Single and paired edits to a nanobody modelled against a bacterial four-helix bundle protein

The target was a four-helix bundle protein from bacteria, with the sequence: MPKENILLDKSLQFAGRIVKLYKYLITTHKENIISKQIIRSGTSIGANINEGNYGSSRADFIAKMQIAQKETAETEYWIRLLHLSKYINEKEYEGLLKDCLDIKNLLTASLKTAKNINKLQ

The starting nanobody (VHH), numbered sequentially along its chain, was: EVQLVESGGGLVQPGGSLRLSCAASDYLSSFLWMGWYRQAPGKGREFVAAIDSKGSTDYADSVKGRFTISRDNSKNTVYLQMNSLRAEDTAVYYCAAMSRSNPAGPYWGQGTQVTVSS

Predicted starting complex, target first:
């Protein structure tokens, strides 16, 4: 069986990046408030995607992807706040934001095809 | 790579019945949903019926009450039972399966011809 799951793979890689960011924030900046928010939201994206892939109905899959979509939006906000507040530099900000937006776009595509079976060509 | 193979098409008189089969090269549980679409000459492909991994079904209004989609996990096969066939059901019928892991779109079979004619 093919093991390819681009959305799950990207969200897991992103979660790993968020763990590294969390460690950096708490050790280097002693920032313990925003870091707790972004670690929760940033790792929940892939967790919900993973749940949606296991034995679920179409309706449950859609619900889990929508939760992942919400967590992605929240994580984007925290990335922008960390940059605005000077906790991350421009290079790290651009990389984090790109990865986050890539996941946002993949979730939108996944939801579109799962929701709109009557419009597939 | 997933392969879908349709069978069961043919020529039938109005009011008749046919049962289409779609055999998948992978376990049905690996798909979010499987379904049937059809394309009449000169027309676009249209949705007919779908079934998800838990057995929930959806039908186009034009086929409700006449067509029944079902699945047999042990044979990796999805069926479309078509009753009370009409001339307007004449089309190439395509099986489709949507992977949980690949959002780019469903896999498609090659199609099987259904012709309803006196």
């Amino acid at each position: 069986m093919p093991k390819e799951n681009i959305l799950l793979d990207k969200s897991l890689q992103f979660a790993g990046r968020i763990v590294k960011l969390y460690k950096y924030l708490i050790t280097t900046h002693k920032e313990n408030i925003i870091s707790k928010q972004i670690i929760r939201s940033g790792t929940s994206i892939g967790a919900n995607i993973n749940e949606g892939n296991y034995g679920s109905s179409r309706a449950d899959f859609i619900a889990k992807m929508q939760i992942a979509q919400k967590e992605t939006a929240e994580t984007e906000y925290w990335i922008r706040l960390l940059h605005l507040s000077k906790y991350i530099n421009e290079k790290e900000y651009e990389g984090l934001l790109k990865d986050c937006l890539d996941i946002k776009n993949l979730l939108t595509a996944s939801l579109k095809t799962a929701k709109n079976i009557n419009k597939l060509q | 790579e997933v392969q879908l193979v349709e069978s069961g098409g043919g020529l039938v008189q109005p009011g008749g019945s046919l049962r289409l089969s779609c055999a998948a090269s992978d376990y049905l549980s690996s798909f979010l949903w499987m379904g049937w679409y059809r394309q009449a000459p000169g027309k676009g492909r249209e949705f007919v019926a779908a079934i998800d991994s838990k057995g929930s079904t959806d039908y186009a209004d034009s086929v409700k009450g006449r067509f029944t989609i079902s699945r047999d996990n042990s044979k990796n096969t999805v069926y479309l039972q078509m009753n009370s066939l009409r001339a307007e059901d004449t089309a190439v019928y395509y099986c489709a399966a949507m992977s949980r892991s690949n959002p780019a779109g469903p896999y498609w079979g090659q199609g099987t011809q259904v012709t309803v004619s006196s």

All structures and effects described here came from computation, and none was measured by experiment.

The first variant, with glutamine in place of Met98 in CDR3, was disfavored by the calculation. Methionine had packed against Thr113 of the target, whereas the variant could not be placed reliably on the target. A polar amide probably suited this spot less well than a nonpolar side chain. The starting design remained the template for further edits.

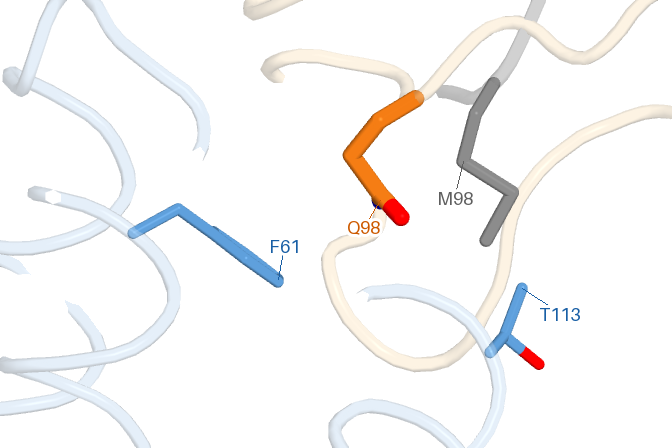
Glutamine (new side chain, orange) in place of Met98 (old side chain, gray), with target residues Phe61 and Thr113 (blue). Here and below, any dashes link polar atoms that lie close in one sampled model; the text counts only contacts that most of the models share.

Arginine in place of Lys54 in CDR2 was predicted to diminish binding and was not kept. Lysine had rested against the target's loop residues Ser56 and Ser57, but the arginine variant had no dependable pose. Since the charge was unchanged, the bulkier guanidinium group may have been harder to accommodate.

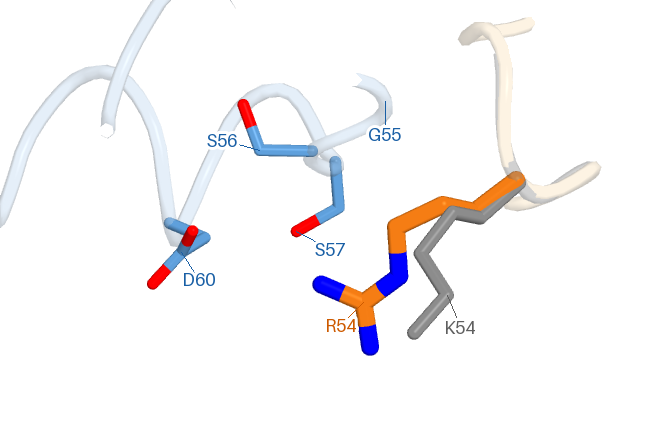
Arginine in place of Lys54, laid onto the template's pose, with target residues Gly55, Ser56, Ser57 and Asp60.

With tyrosine in place of Arg100 in CDR3, predicted affinity increased. Arginine had packed against the target's Asn53 and Gly55 and formed hydrogen bonds with Ser56. Tyrosine kept that packing and the bond to the Ser56 backbone, and also packed against target Ser56 and Phe61. The binder's Met98 now reached Phe61 too. The ring appeared to add nonpolar contact while preserving a polar link to the loop. This variant became the template.

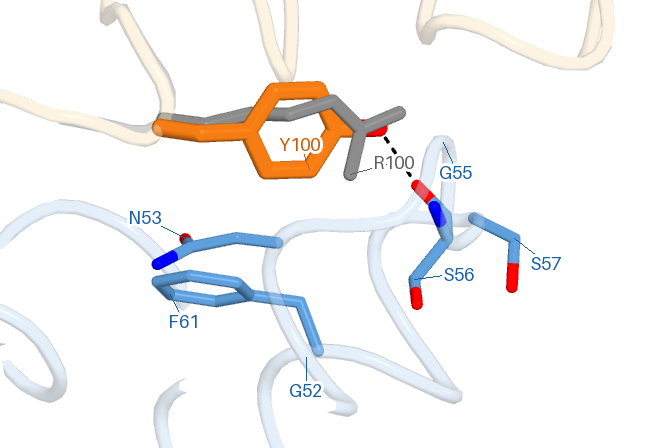
Tyrosine in place of Arg100, with target residues Asn53, Gly55, Ser56 and Phe61.

Methionine in place of Tyr100 was strongly disfavored by the calculation. No reliable pose replaced the tyrosine's contacts with target Asn53, Gly55, Ser56 and Phe61. Methionine is long and nonpolar but its side chain cannot donate a hydrogen bond, so packing alone seemed insufficient here. Tyrosine stayed.

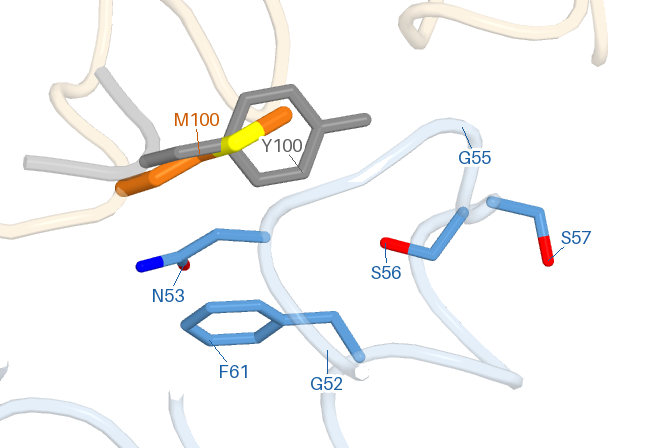
Methionine in place of Tyr100, with target residues Asn53, Gly55, Ser56 and Phe61.

Methionine in place of Ala104 in CDR3 was predicted to boost binding, and the edit entered the template. Alanine had only grazed the target's Thr113, and methionine made similarly faint contact with the target's Leu106. The longer side chain may have begun to reach a nonpolar patch, but such light contact did not clearly account for the gain.

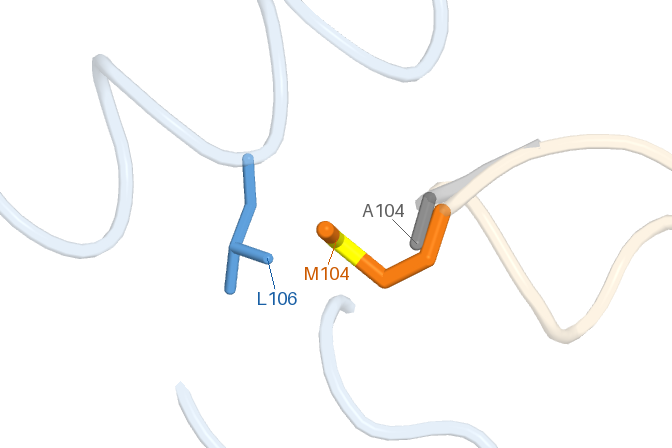
Methionine in place of Ala104, with target residue Leu106.

The next variant carried lysine in place of Leu32 in CDR1 and lysine in place of Gly105 in CDR3, and its predicted affinity decreased sharply. Leucine had packed against target Arg58 and Phe61, while glycine had brushed target Thr113. The variant's placement was uncertain. A positive charge beside Arg58 was a plausible cause, although the two edits could not be separated. Neither was retained.

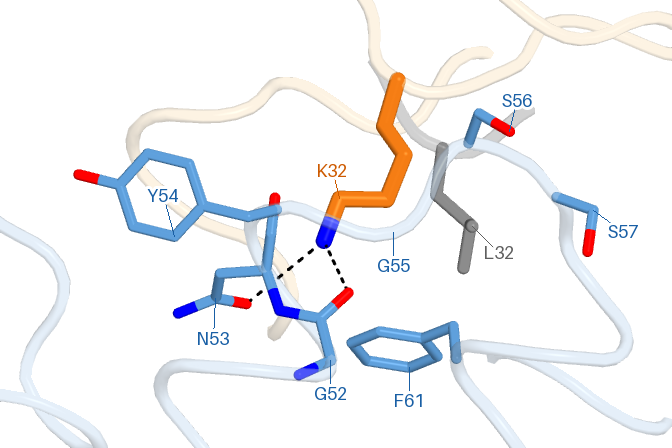
Lysine in place of Leu32, with target residues including Ser56, Ser57 and Phe61.

Threonine in place of Tyr100 was predicted to diminish binding greatly, leaving the template unchanged. Tyrosine had packed against target Asn53, Gly55 and Phe61 and bonded to the Ser56 backbone, whereas the variant found no convincing pose. Threonine has a hydroxyl too, but was probably too short to span this site.

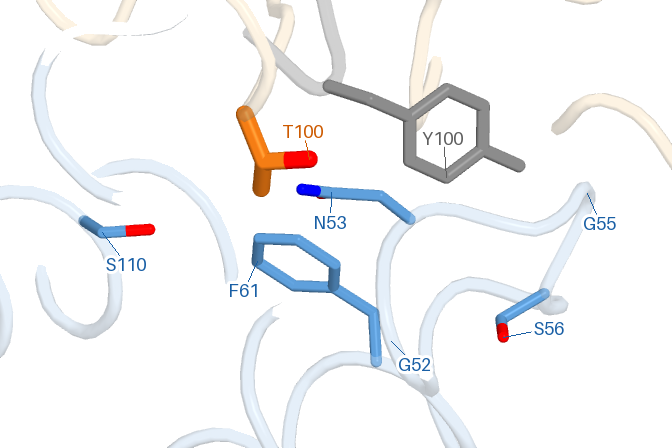
Threonine in place of Tyr100, laid onto the template's pose, with target residues Asn53, Gly55, Ser56 and Phe61.

Arginine in place of Leu32, together with tyrosine in place of Trp33, was heavily disfavored by the calculation. In the template, leucine lay against target Arg58 and Phe61, and tryptophan packed against target Ile117 and Leu120 while hydrogen bonding to the Thr113 backbone. The variant could not be positioned with confidence. The added charge, the smaller ring or both may have disrupted this CDR1 surface, and both edits were dropped.

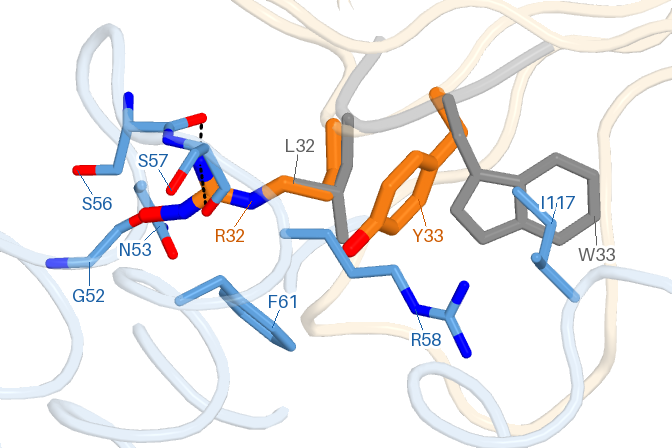
Arginine in place of Leu32 and tyrosine in place of Trp33, with target residues including Arg58, Phe61 and Ile117.

Isoleucine in place of Leu32 was favored by the calculation and was carried forward. It packed against the same target residues, Arg58 and Phe61. Nearby, the binder's Trp33 gained contact with target Arg58, and the binder's Asp58 formed a salt bridge to that arginine. Branching closer to the backbone may have let the neighboring side chains settle more closely while keeping the site nonpolar.

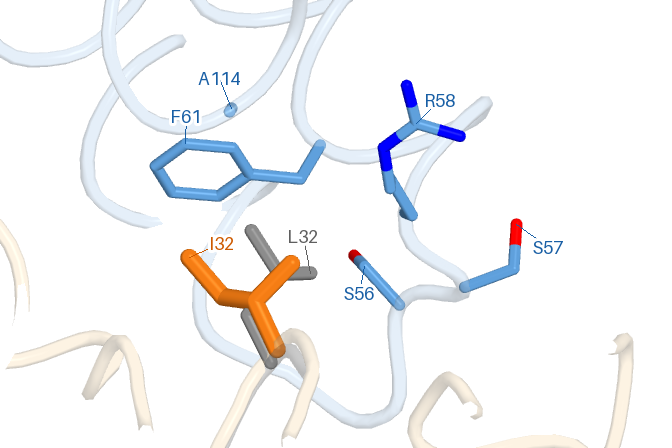
Isoleucine in place of Leu32, with target residues including Arg58, Phe61 and Ala114.

Serine in place of Asn102 in CDR3 left predicted affinity essentially unchanged and was not adopted. Neither side chain made lasting contact with the target. The binder's Asp58 lost its salt bridge to target Arg58 and its packing against Ile117, suggesting that these contacts were not essential.

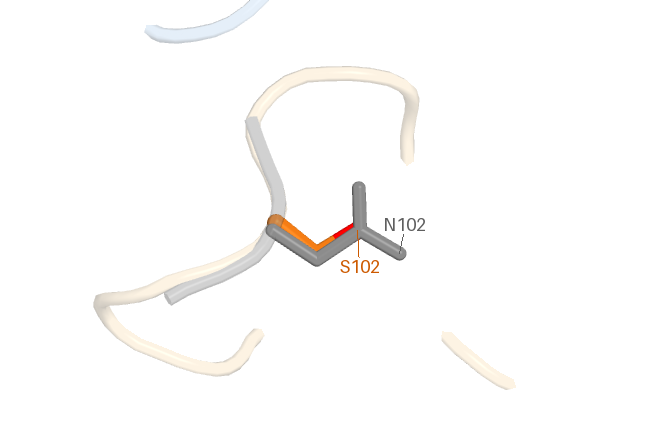
Serine in place of Asn102, with no target residue close enough to be drawn.

Leucine in place of Met98, combined with serine in place of Gly105, was predicted to boost binding. Methionine had contacted target Phe61, Ser110, Thr113 and Ala114, and leucine kept only Thr113 and Ala114. Serine, like glycine, just skimmed Thr113. Elsewhere, the binder's Ser53 gained a hydrogen bond to the backbone of target Ser57, and its Lys54 made a backbone-to-backbone bond with target Ser56. The binder's Tyr100 gave up its contacts with Ser56 and gained packing against target Gly52. The benefit may have come from this reseating along the target loop, but could not be assigned to either edit alone. Both joined the template.

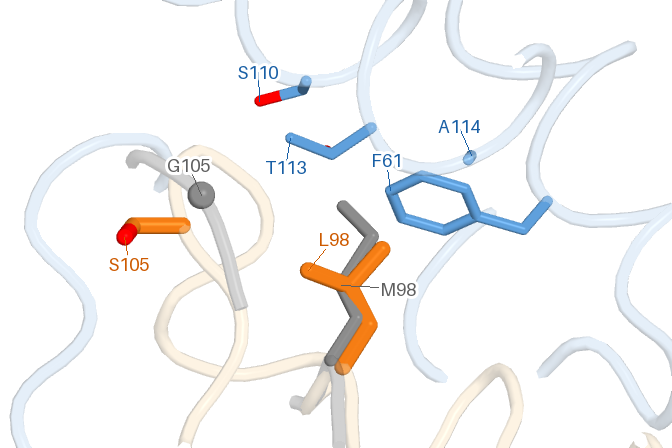
Leucine in place of Met98 and serine in place of Gly105, with target residues Phe61, Ser110, Thr113 and Ala114.

The calculation was indifferent to glutamine in place of Asp26 in CDR1. Aspartate had formed a salt bridge with the target's Lys3, which glutamine scarcely reached. An ion pair on a loop near the chain's end may have been too exposed to contribute much. Aspartate was retained.

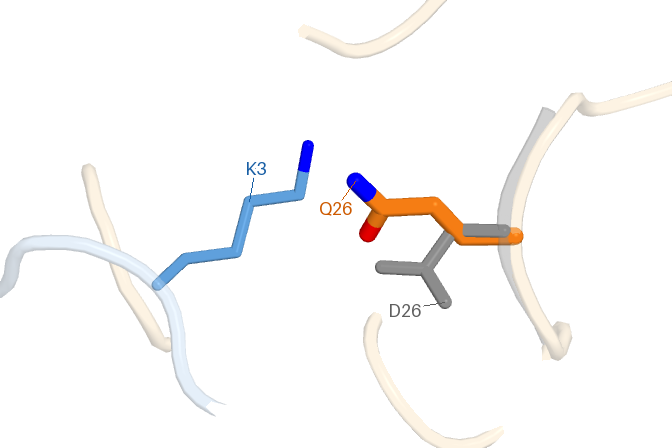
Glutamine in place of Asp26, with target residue Lys3.

With threonine in place of Asp58 in CDR2 and phenylalanine in place of Tyr100, predicted affinity decreased. Threonine still packed against target Ile117 but could not form the salt bridge to target Arg58. Phenylalanine packed against target Asn53, Ser56 and Phe61, but lacked tyrosine's contact with Gly52 and its hydrogen bonds to Asn5 and the Gly55 backbone. The newly gained bonds from binder Ser53 and Lys54 also disappeared, as did packing of binder Met104 against target Ile6. The missing hydroxyl fitted the earlier pattern at position 100, though neither edit was isolated. The template stood.

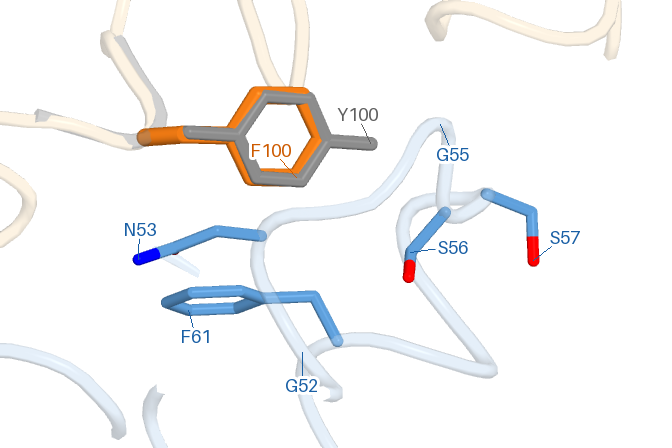
Phenylalanine in place of Tyr100, with target residues including Asn53, Gly55, Ser56 and Phe61.

Glutamate in place of Pro106 in CDR3 was predicted to diminish binding substantially and was set aside. Proline had lightly touched target Thr113 and Leu120. Glutamate packed against Leu120, as did the binder's Trp108, so the contacts did not explain the loss. Possible causes were a charge beside a nonpolar residue and the removal of proline's restraint on the loop.

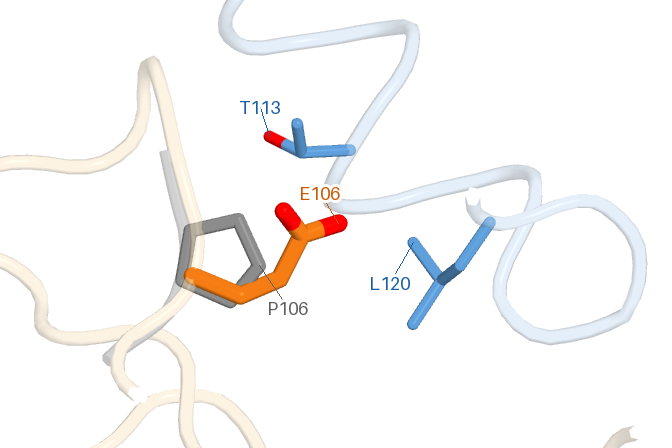
Glutamate in place of Pro106, with target residues Thr113 and Leu120.

Predicted affinity decreased steeply with glutamate in place of Ile32. Isoleucine had packed against target Arg58 and Phe61, and the variant had no trustworthy pose. Although glutamate could in principle pair with arginine, this site apparently called for nonpolar contact with the arginine's aliphatic stem and the phenyl ring. Isoleucine stayed.

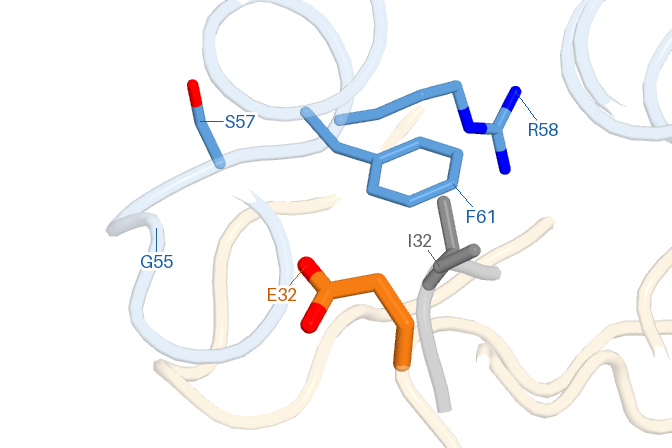
Glutamate in place of Ile32, with target residues including Arg58 and Phe61.

Arginine in place of Tyr100, a return to the starting residue, had little effect on predicted binding. Arginine bonded to the backbone of target Ser56 but lost tyrosine's packing against Gly52, Asn53 and Phe61 and its bonds to Asn5 and Gly55. The added bonds from binder Ser53 and Lys54 were lost too. Tyrosine's earlier advantage thus seemed to depend on the surrounding sequence, with either long hydrogen-bond donor serving here. The template kept tyrosine.

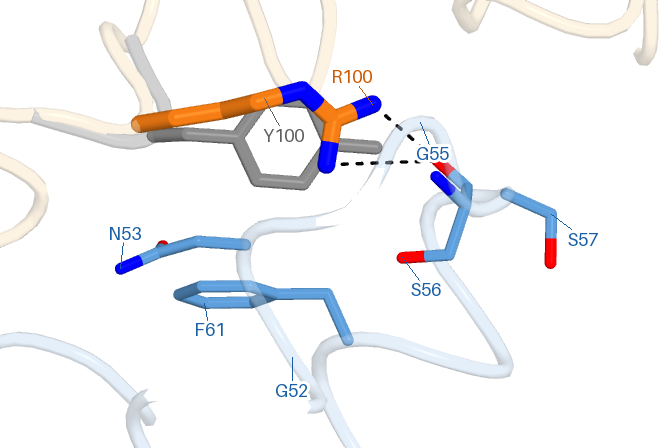
Arginine in place of Tyr100, with target residues including Gly52, Asn53, Ser56 and Phe61.

Valine in place of Ile32 was neither favored nor disfavored by the calculation, and was not adopted. It preserved the packing against target Arg58 and Phe61, although binder Ser53, Lys54 and Tyr100 lost their bonds to target Ser57, Ser56 and Asn5, respectively. A smaller nonpolar side chain with the same branching appeared sufficient.

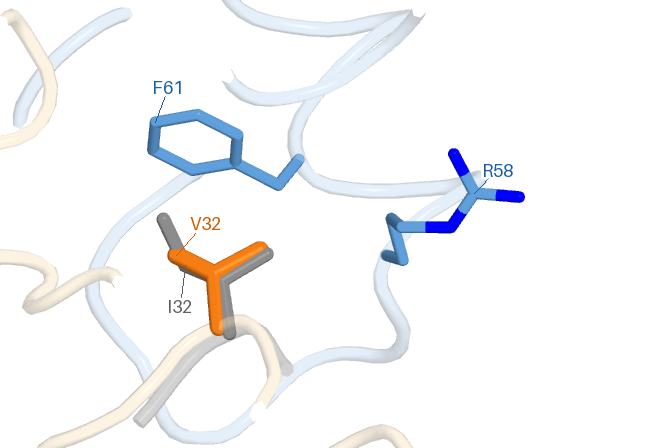
Valine in place of Ile32, with target residues Arg58 and Phe61.

The best design overall carried isoleucine in place of Leu32, leucine in place of Met98, tyrosine in place of Arg100, methionine in place of Ala104 and serine in place of Gly105. It had a confidently modelled interface and was predicted to bind far better than the starting design.

Its sequence was: EVQLVESGGGLVQPGGSLRLSCAASDYLSSFIWMGWYRQAPGKGREFVAAIDSKGSTDYADSVKGRFTISRDNSKNTVYLQMNSLRAEDTAVYYCAALSYSNPMSPYWGQGTQVTVSS

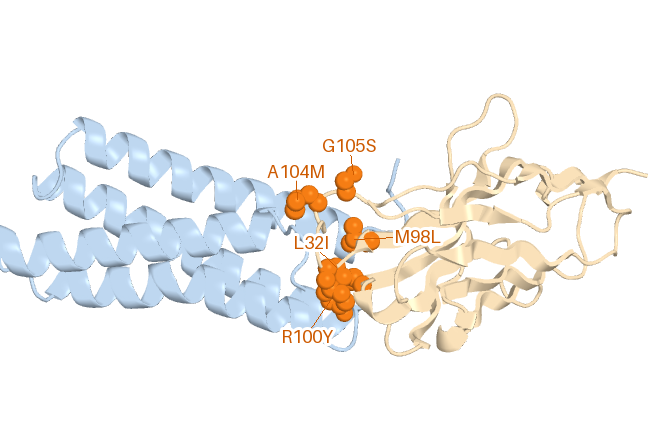
The final complex, with the target in pale blue, the binder in pale orange and side chains that differ from the start as orange spheres.

Taken together, the predictions favored nonpolar packing on the target's helices alongside hydrogen bonds to the backbone of its Gly55 to Ser57 loop. Binder position 32 did best with isoleucine or valine against target Arg58 and Phe61. Position 100 needed a long side chain with a hydrogen-bond donor at its tip, such as tyrosine or arginine. Nonpolar residues were preferred at position 98, against target Thr113 and Ala114, and at position 104, where methionine finally packed against target Ile6, Leu106 and Ala109. The binder's Trp33, Tyr37 and Phe47 covered the target's Ile117 to Leu120 segment, its Asp52, Ser53 and Lys54 held Ser56 to Arg58, and its Pro103 lay against Phe61 and Ser110, though of these only Lys54 was varied alone.

The calculations argued against a charge at binder position 32, methionine or threonine at 100, glutamine at 98, arginine at 54 and glutamate at 106. Binder positions 26 and 102 tolerated the edits tried, and the salt bridges could be lost in some variants at little predicted cost.